# Reading a Binder Interface on a YdhG-like Protein

One tyrosine stands out on this target, a YdhG-like domain-containing protein from Pseudomonadota. It sits in a loop, it is large, aromatic and able to hydrogen bond, and the starting binder approaches it from two helices at once. Around it lie more aromatic residues and a scattering of lysines and arginines.

Target sequence: MPRPDKTRFASHDQYIAAQTPTVQAILTEIQRRVETQVPEAVRCIGYNMPAFRRGKIFFYFAAFKKHIGIYPPVTADQALIASLAPFRGPKGNLSFRLDQPMPYELIAHVAEALAAQYCSDGSPPPRST

Starting binder sequence: QYPFADLSNADIERMIRMFRDLLDAKPSSQLDELYDAFMEFLEEHHHHHHHDHDDDPELLILYSMLRDEYEDFRDDQ

A model of the two together, with the target as the first chain:
């Protein structure tokens, strides 16, 4: 089936430029915080939204009409999960409302935890013999 | 028995990607009904498989994204 004229984003910059100025500022700060917290993170696009990988993709972030969505849910760090309670839905989905202060430091901790959970930290591969 | 119990997480991922491509087309009433049924299916599939400690993280990502996309889609109707 032919696709409509929906934008396919090739980069973080293209995605962010398509947003309102307020959302652009929020996404840019999230990007900066993730890159500071996880210095080996590489920008990429997954599911037509900005993401970071360190080998595997570990962090997606996107703007919706009323919130920022961040994926995947945190499942392995119970102290962090407790801190996320105001932003965590019943299935663990993370929603950071645009009409509330954006908790950038907490979001950076999410990125670090997800990188640790789903990616190598740059350690040499395990010896096989 | 749940009729989709044999579908792998890779099959579910492929179904979700195909459905997202269909959303790029102009939505229709049949597509809206299919989307509602698909979200119910994903929630049911998640309940059937979530009790395992080794849930596929890709499925959790896709489920969460579709939920957010669905909320925006519903607000536009």
């Amino acid at each position: 089936m032919p696709r409509p004229d929906k934008t396919r984003f090739a980069s973080h910059d293209q995605y962010i430029a398509a947003q309102t100025p307020t959302v652009q500022a929020i996404l840019t700060e999230i990007q900066r915080r993730v890159e500071t917290q996880v210095p080996e993170a590489v920008r990429c696009i997954g599911y037509n939204m900005p993401a970071f990988r360190r080998g595997k993709i570990f962090f997606y972030f996107a703007a919706f009409k009323k919130h920022i969505g961040i994926y995947p849910p945190v499942t392995a760090d119970q102290a962090l999960i407790a801190s996320l309670a105001p932003f965590r839905g019943p299935k663990g989905n993370l929603s950071f409302r645009l009409d509330q202060p954006m908790p950038y430091e907490l979001i950076a901790h999410v990125a670090e935890a997800l990188a640790a959970q789903y990616c190598s930290d740059g350690s040499p591969p395990p010896r096989s013999t | 028995q749940y009729p989709f119990a044999d579908l792998s997480n890779a099959d579910i991922e492929r179904m979700i990607r195909m459905f997202r491509d269909l959303l790029d087309a102009k939505p229709s009433s049949q597509l809206d009904e299919l989307y509602d049924a698909f979200m119910e299916f994903l929630e049911e599939h998640h309940h059937h498989h979530h009790h395992d400690h080794d849930d596929d993280p890709e499925l959790l990502i896709l489920y969460s994204m579709l939920r957010d996309e669905y909320e925006d889609f519903r607000d536009d109707q």

That tyrosine is the target's Y47. In the starting pose, the binder's I61, L62 and M65 rest against it from helix 3, while R20 reaches its backbone from helix 1. Further along helix 3, D68 meets the target's F64, H67 and Y71, and D72 and D76 meet K65.

No measured affinity supports any verdict below: structures and outcomes alike are computed. Each variant carries one mutation and is compared with the parent, meaning the best design so far. The parent changes only when a variant is predicted to do better.

## Helix 1 and helix 3 around the tyrosines

Begin with D21->Q. D21 is on helix 1 of the binder and has no steady contact with the target. Would you expect this variant to keep, gain or lose binding?

It is likely to keep it, so the parent stays as it is. Q21 finds no steady partner either, and the one loss is elsewhere, where the binder's M65 leaves the target's Y60. Removing a charge that touches nothing probably matters little.

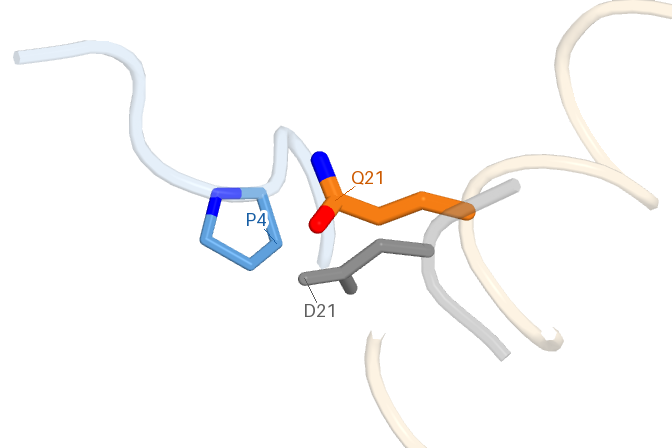
D21->Q, with the old side chain gray, the new one orange and the target's P4 blue, the old binder laid onto the new pose. Each close-up shows one of several predicted models, with close polar atoms joined by dashes; some don't hold up in repeat predictions, and the text doesn't count them.

Next comes D68->Y, on helix 3. D68 lies against the target's F64, H67 and Y71 and hydrogen bonds to the last two. Is the mutation likely to hurt the interaction?

Yes, it likely does, and the parent is kept. The model does not settle on a trustworthy pose, so there are no new contacts to read. Tyrosine is much larger than aspartate and lacks its negative charge, and either difference could disturb so closely surrounded a spot.

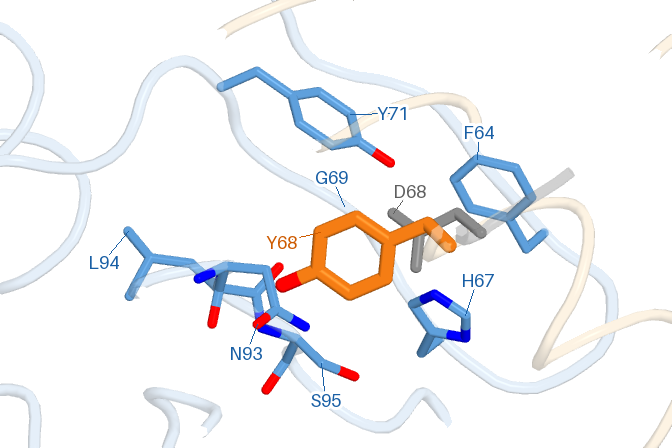
D68->Y beside the target's F64, H67, G69, Y71, N93, L94 and S95.

Back on helix 1, consider R20->Q. In the parent, R20's side chain hydrogen bonds to the backbone of the target's Y47. Stronger binder, weaker binder, or no change?

The prediction is a weaker binder, and the mutation is dropped. Again no reliable pose emerges. Glutamine can also hydrogen bond, but it is shorter and uncharged, so it may not replace what arginine does here.

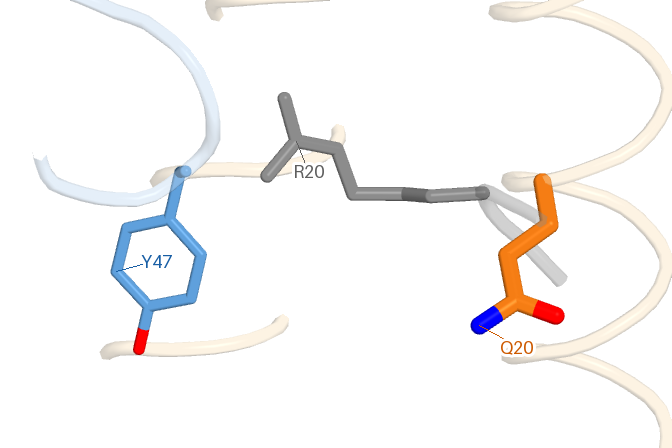
R20->Q near the target's Y47, the variant laid onto the earlier design's pose.

At the start of helix 3, P57->A changes a residue that rests against the target's Y118. Is the variant expected to keep, gain or lose binding?

It is expected to keep it, with the parent unchanged. A57 still meets Y118, and elsewhere E43 reaches the target's K91 while D75 forms a salt bridge with K66. A small nonpolar side chain seems to be enough at this position.

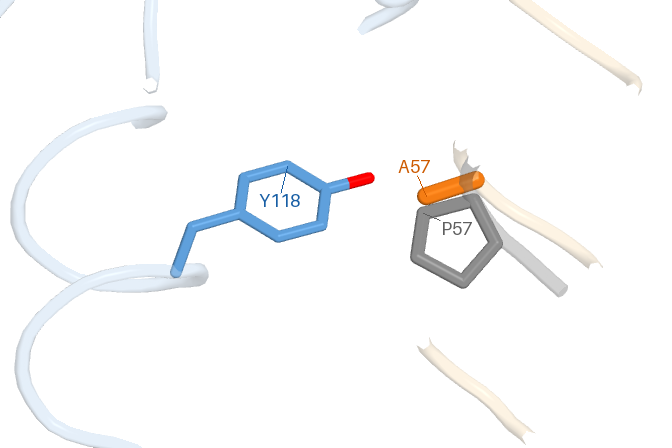
P57->A beside the target's Y118.

## The K91 side, the T7 loop and Y47

R67->E reverses a charge on helix 3. R67 has no steady contact with the target, though it is next to the important-looking D68. Is the mutation likely to hurt?

No, it should actually help, and by a wide margin in the prediction. E67 becomes part of the new parent. It touches nothing steadily itself, yet the binder settles differently: L7 and D11 now reach the target's K91, D11 through a salt bridge, and S29 hydrogen bonds to the backbone of T7. I61 leaves Y47. Trading a positive charge for a negative one may suit a target with so many basic residues, but the contacts show only an indirect effect.

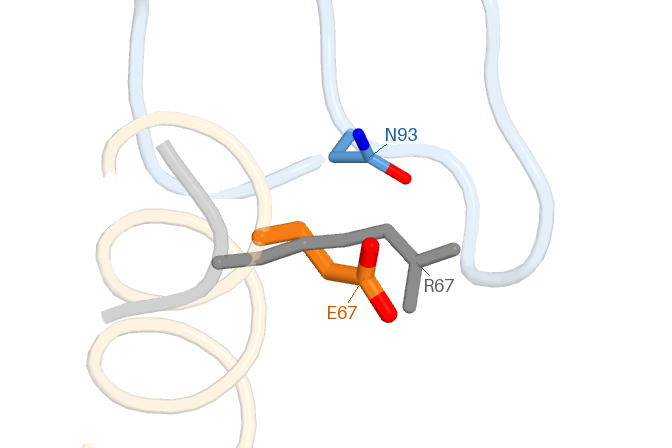
R67->E near the target's N93.

With that parent, look at E58->K on helix 3. E58 hydrogen bonds to the target's Y47 and lies against it. Which bin: stronger, weaker or no change?

Weaker binder, by prediction, so E58 stays. K58 makes only a faint contact with Y47, and the pose moves. L7 and D11 lose K91, and S29 loses T7, although E43 gains a salt bridge with K91 and I61 meets Y47 and Y71. Reversing the charge probably costs the polar contact with Y47.

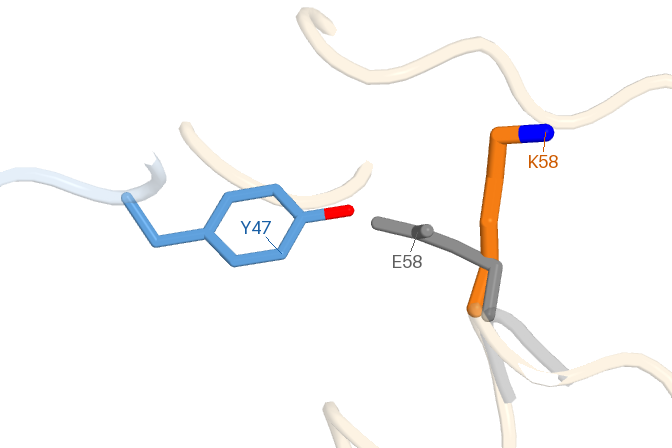
E58->K beside the target's Y47.

S29->N is a smaller step on helix 2, from one polar residue to another. S29's side chain hydrogen bonds to the backbone of the target's T7. Is binding likely to be kept, gained or lost?

Likely lost, and the predicted drop is large, so the parent keeps S29. N29 has no steady contact. The pose shifts, L7 and D11 come away from K91, and E33 gives up its salt bridge with R8. R17 and R20 turn to Y47 instead, with R20 now close to K6, another positive charge. Asparagine is larger than serine, which may be too much for this spot.

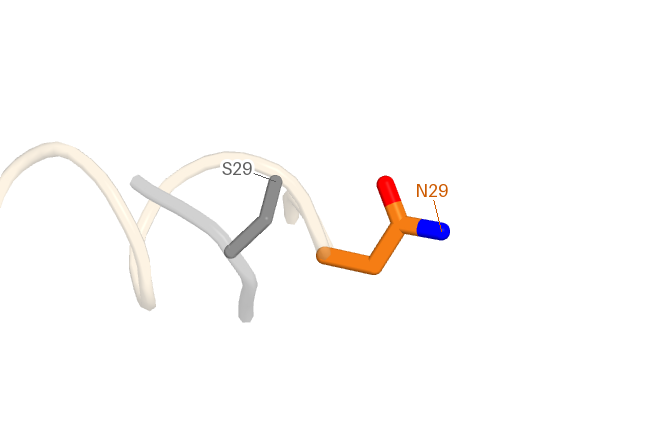
S29->N, the old binder laid onto the new pose, with no target residue close enough to be drawn.

In the binder's first loop, P3->K alters a residue that just grazes the target's T75. Could this hurt the interaction?

Yes, badly, according to the prediction, and the parent stands. K3 holds nothing steadily. The binder moves, losing L7 and D11 from K91 and S29 from T7, while R20 and I61 pick up Y47 and S64 hydrogen bonds to N93. So slight a contact with T75 cannot explain so large a drop; the cause is more likely the rearrangement, whose trigger the contacts do not reveal.

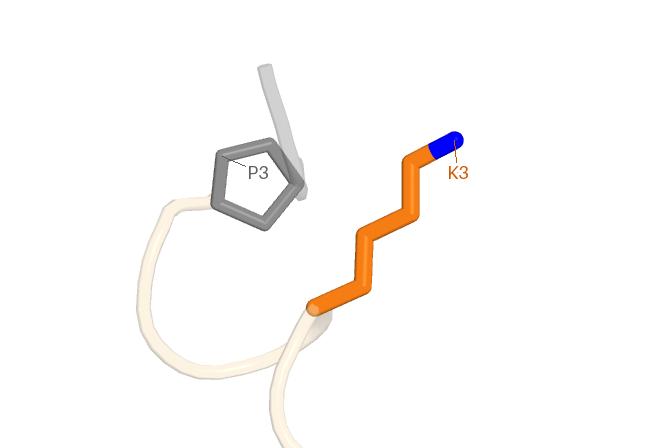
P3->K, the old binder laid onto the new pose, with no target residue close enough to be drawn.

D11->Q, on helix 1, tests the salt bridge to the target's K91 directly. Sort it: stronger, weaker or no change?

No change is predicted, and the parent keeps D11. Q11 hydrogen bonds to K91, so a polar link survives without the charge. L60 also reaches K91, while L7 leaves it and E58 no longer lies against Y47. Polarity may be what counts most at this position.

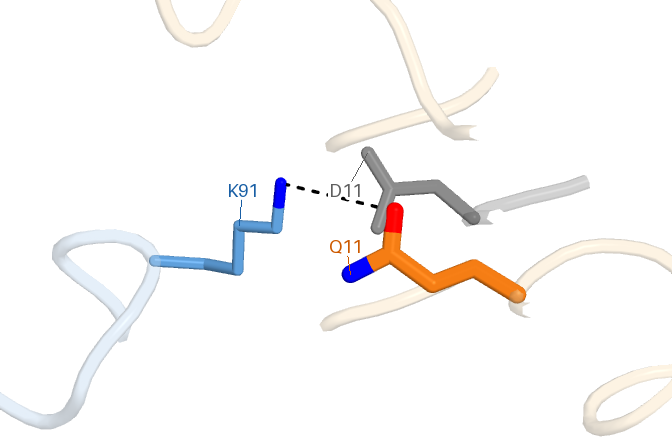
D11->Q beside the target's K91.

## Helix 3 between K91 and H67

Another binder residue meets the same lysine: Y63, whose side chain lies against the target's K91. Take Y63->K. Would this variant keep, gain or lose binding?

It is expected to lose binding, and by a lot, so Y63 remains. K63 makes no steady contact, and L7, D11 and S29 lose their partners as the pose changes; S64's new hydrogen bond to N93 does not make up for it. Lysine lacks tyrosine's aromatic ring and brings a positive charge toward another one, both plausible drawbacks.

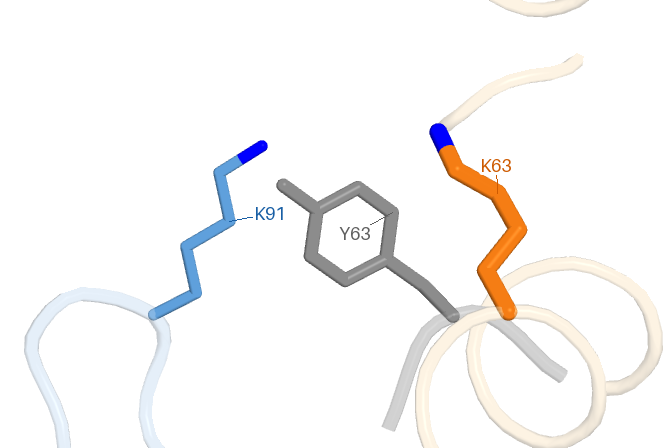
Y63->K beside the target's K91.

Now return to D68, still in contact with F64, H67 and Y71, and try D68->H. Histidine is polar and can hydrogen bond. Is it likely to hurt?

Yes, it likely hurts the interaction severely, and the parent is unchanged. The model offers no dependable placement, so the new contacts stay unknown. Like tyrosine before it, histidine is bulkier than aspartate and lacks its full negative charge.

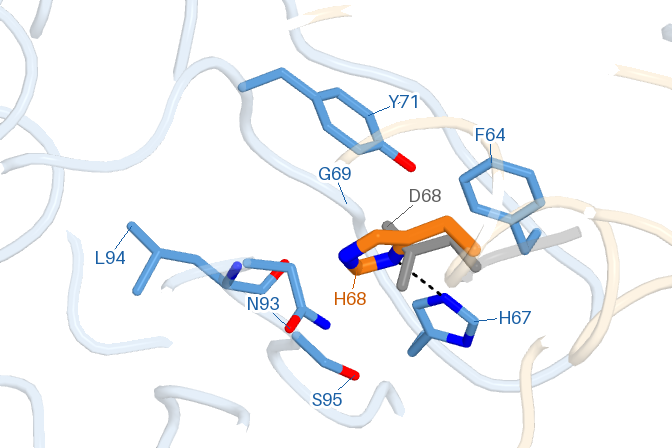
D68->H beside the target's F64, H67, G69, Y71, N93, L94 and S95.

D68->E separates those two explanations, because glutamate keeps the charge and is just one carbon longer. The contacts at stake are the same. Stronger, weaker or no change?

Much weaker, the model predicts, so D68 stays. Once more there is no pose to rely on. Keeping the charge is evidently not enough in the prediction, and since all three replacements are larger than aspartate, size is the explanation that fits them all.

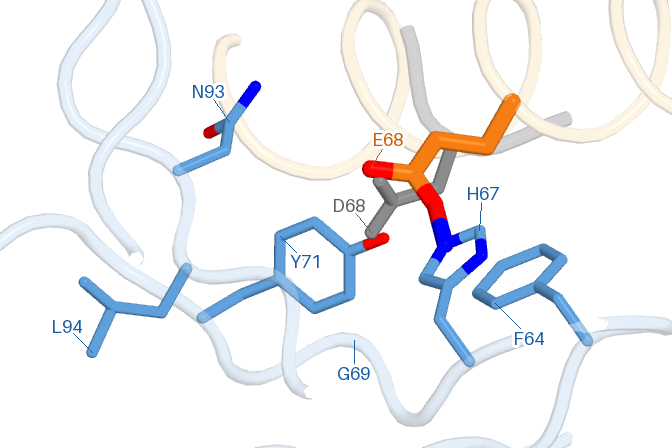
D68->E beside the target's F64, H67, G69, Y71, N93 and L94.

A similar check applies to Y63, the residue against K91. Y63->L removes the ring without adding a charge. Is binding expected to hold, improve or fall?

It is expected to fall far, and the parent keeps its tyrosine. L63 has no steady contact, and the familiar losses return: L7 and D11 from K91, S29 from T7. E43 forms a salt bridge with K91 and I61 meets Y47, without rescuing the prediction. Charge repulsion cannot be the whole story for lysine, then; the missing aromatic ring fits both results.

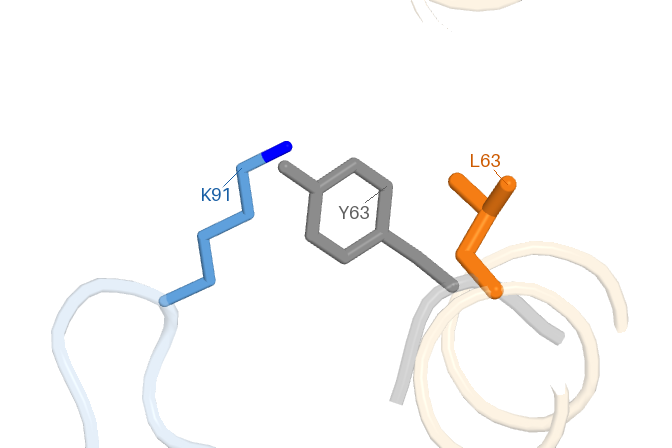
Y63->L beside the target's K91.

## From F64 to the proline-rich loop

E69->K reverses a charge on helix 3, where E69 rests against the target's F64. Given the lysines nearby, is it likely to hurt?

No, it should help, and K69 joins E67 in the new parent. The predicted gain is plain, though the contacts do not explain it. K69 only skims F64, E33 loses a hydrogen bond to the backbone of N48, and D76 no longer lies against K65. The one gain is a backbone-to-backbone hydrogen bond between P27 and the target's D5. This result also warns against assuming that more negative charge is always better here.

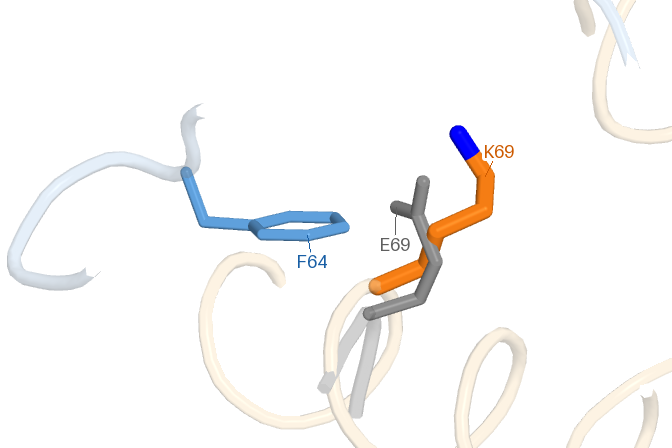
E69->K beside the target's F64.

P57->G revisits the residue against Y118, this time removing the side chain altogether. Which bin does it belong in?

No change, by prediction, and the parent keeps P57. G57 has no steady contact with the target, while E33 regains its hydrogen bond to the backbone of N48. Together with the alanine variant, this suggests that the contact with Y118 contributes little.

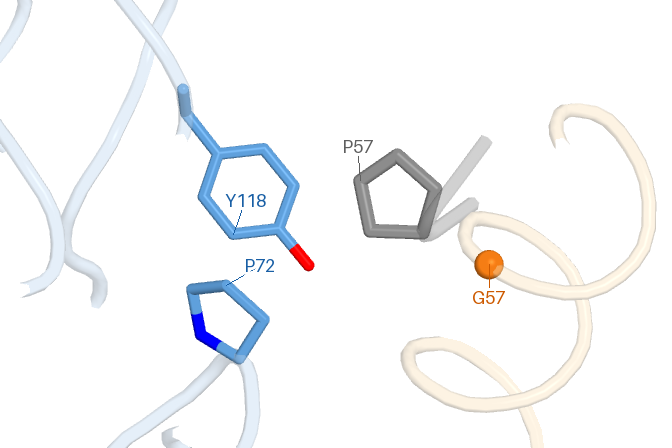
P57->G near the target's P72 and Y118.

R17->M sits on helix 1, where R17 has no steady contact. Methionine is nonpolar, and Y47 is not far away. Is the variant expected to keep, gain or lose binding?

It is expected to lose it, by a large margin, and R17 is kept. M17 does reach Y47, R20 and I61 reach it too, and E43 pairs with K91. Yet the pose shifts, and L7 and D11 lose K91 while P27 loses P4. The nonpolar side chain may favor a different, poorer arrangement: a new contact is not automatically a better interface.

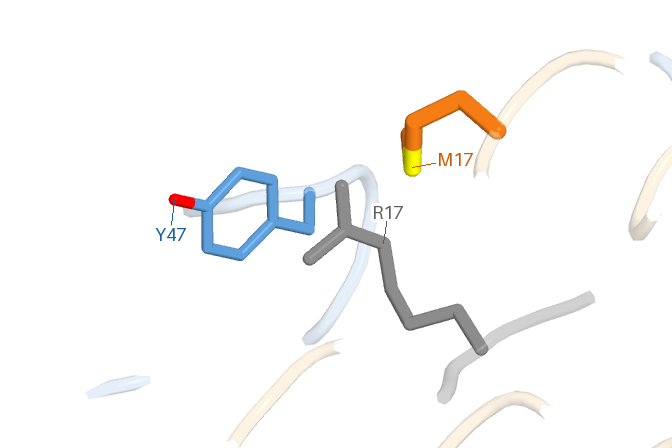
R17->M near the target's Y47, the old binder laid onto the new pose.

P27->V lies in the loop before helix 2. P27 rests against the target's P2 and P4 and shares a backbone-to-backbone hydrogen bond with D5. Would valine hurt?

Yes, it likely would, and the parent stays. V27 holds none of those contacts, and its neighbor S29 loses its hydrogen bonds to D5 and T7. Both residues are nonpolar, so polarity does not explain the result; proline's stiffer backbone may help hold this loop in place.

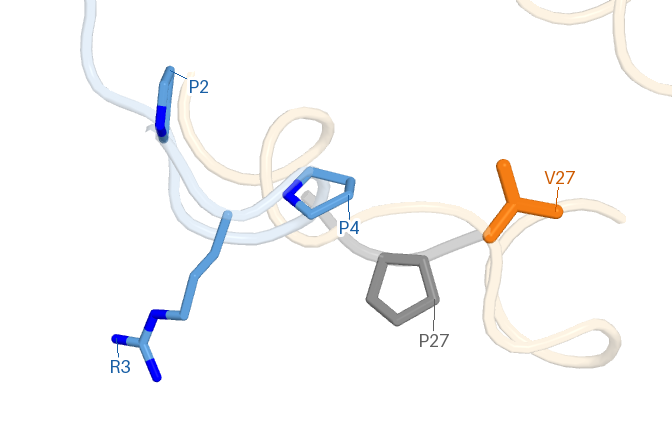
P27->V beside the target's P2, R3 and P4.

Finally, S64->G on helix 3 trims a residue that lies against the target's Y71. Stronger, weaker or no change?

No change is predicted, so S64 remains. G64 keeps only a light touch on Y71 and N93. L60 reaches K91 and, through its backbone, hydrogen bonds to N93, and I61 meets Y71, while P27 loses P4 and D5. Serine is already small, so there is little side chain to miss.

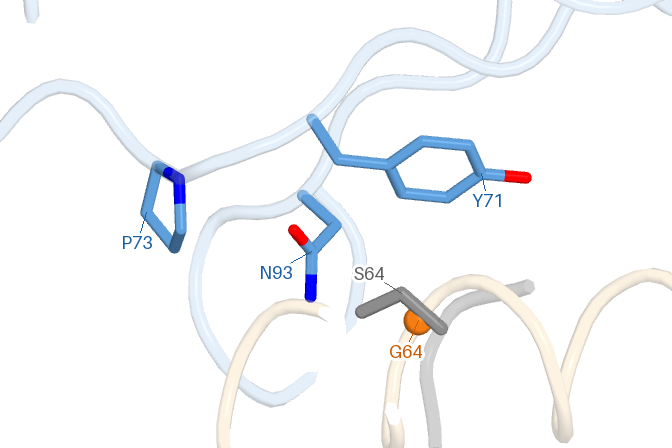
S64->G beside the target's Y71, P73 and N93.

The best design is therefore the starting binder with R67->E and E69->K, predicted to be far better than where it began.

Final binder sequence: QYPFADLSNADIERMIRMFRDLLDAKPSSQLDELYDAFMEFLEEHHHHHHHDHDDDPELLILYSMLEDKYEDFRDDQ

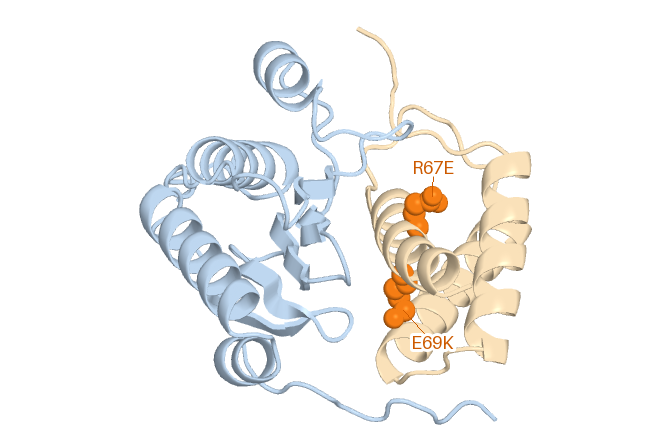
The whole final complex, target pale blue and binder pale orange, with the side chains that differ from the start as orange spheres.

## What this target wants from a binder

The predictions favor a compact aspartate at 68, facing the target's F64, H67 and Y71; tyrosine, histidine and even glutamate all fare worse. They favor an aromatic tyrosine at 63 against K91, rather than lysine or leucine. At 11, which also meets K91, either aspartate or glutamine serves.

Around the target's Y47, the final pose combines nonpolar L34, L62 and M65 with polar partners such as E58, where lysine is disfavored. On the loop side, small S29 and P27 hold the target's first residues, and asparagine and valine are poor substitutes for them. Positions 57 and 64 tolerate trimming. D72, D75 and D76 meet K65 and K66 in the final pose, a sensible pairing of charges that no variant here tests.

Some lessons stay uncertain. Glutamate at 67 and lysine at 69 are each favored, but neither has contacts that explain why. Arginine beats glutamine at 20 in the starting design, yet its bond to Y47 is absent from the later parent's pose. Lysine at 3 and methionine at 17 are best avoided, even though the residues they replace hardly meet the target. Above all, the predictions favor protecting the arrangement that brings L7 and D11 to K91 and S29 to T7: several of the weaker variants lose it, even when they gain contacts elsewhere.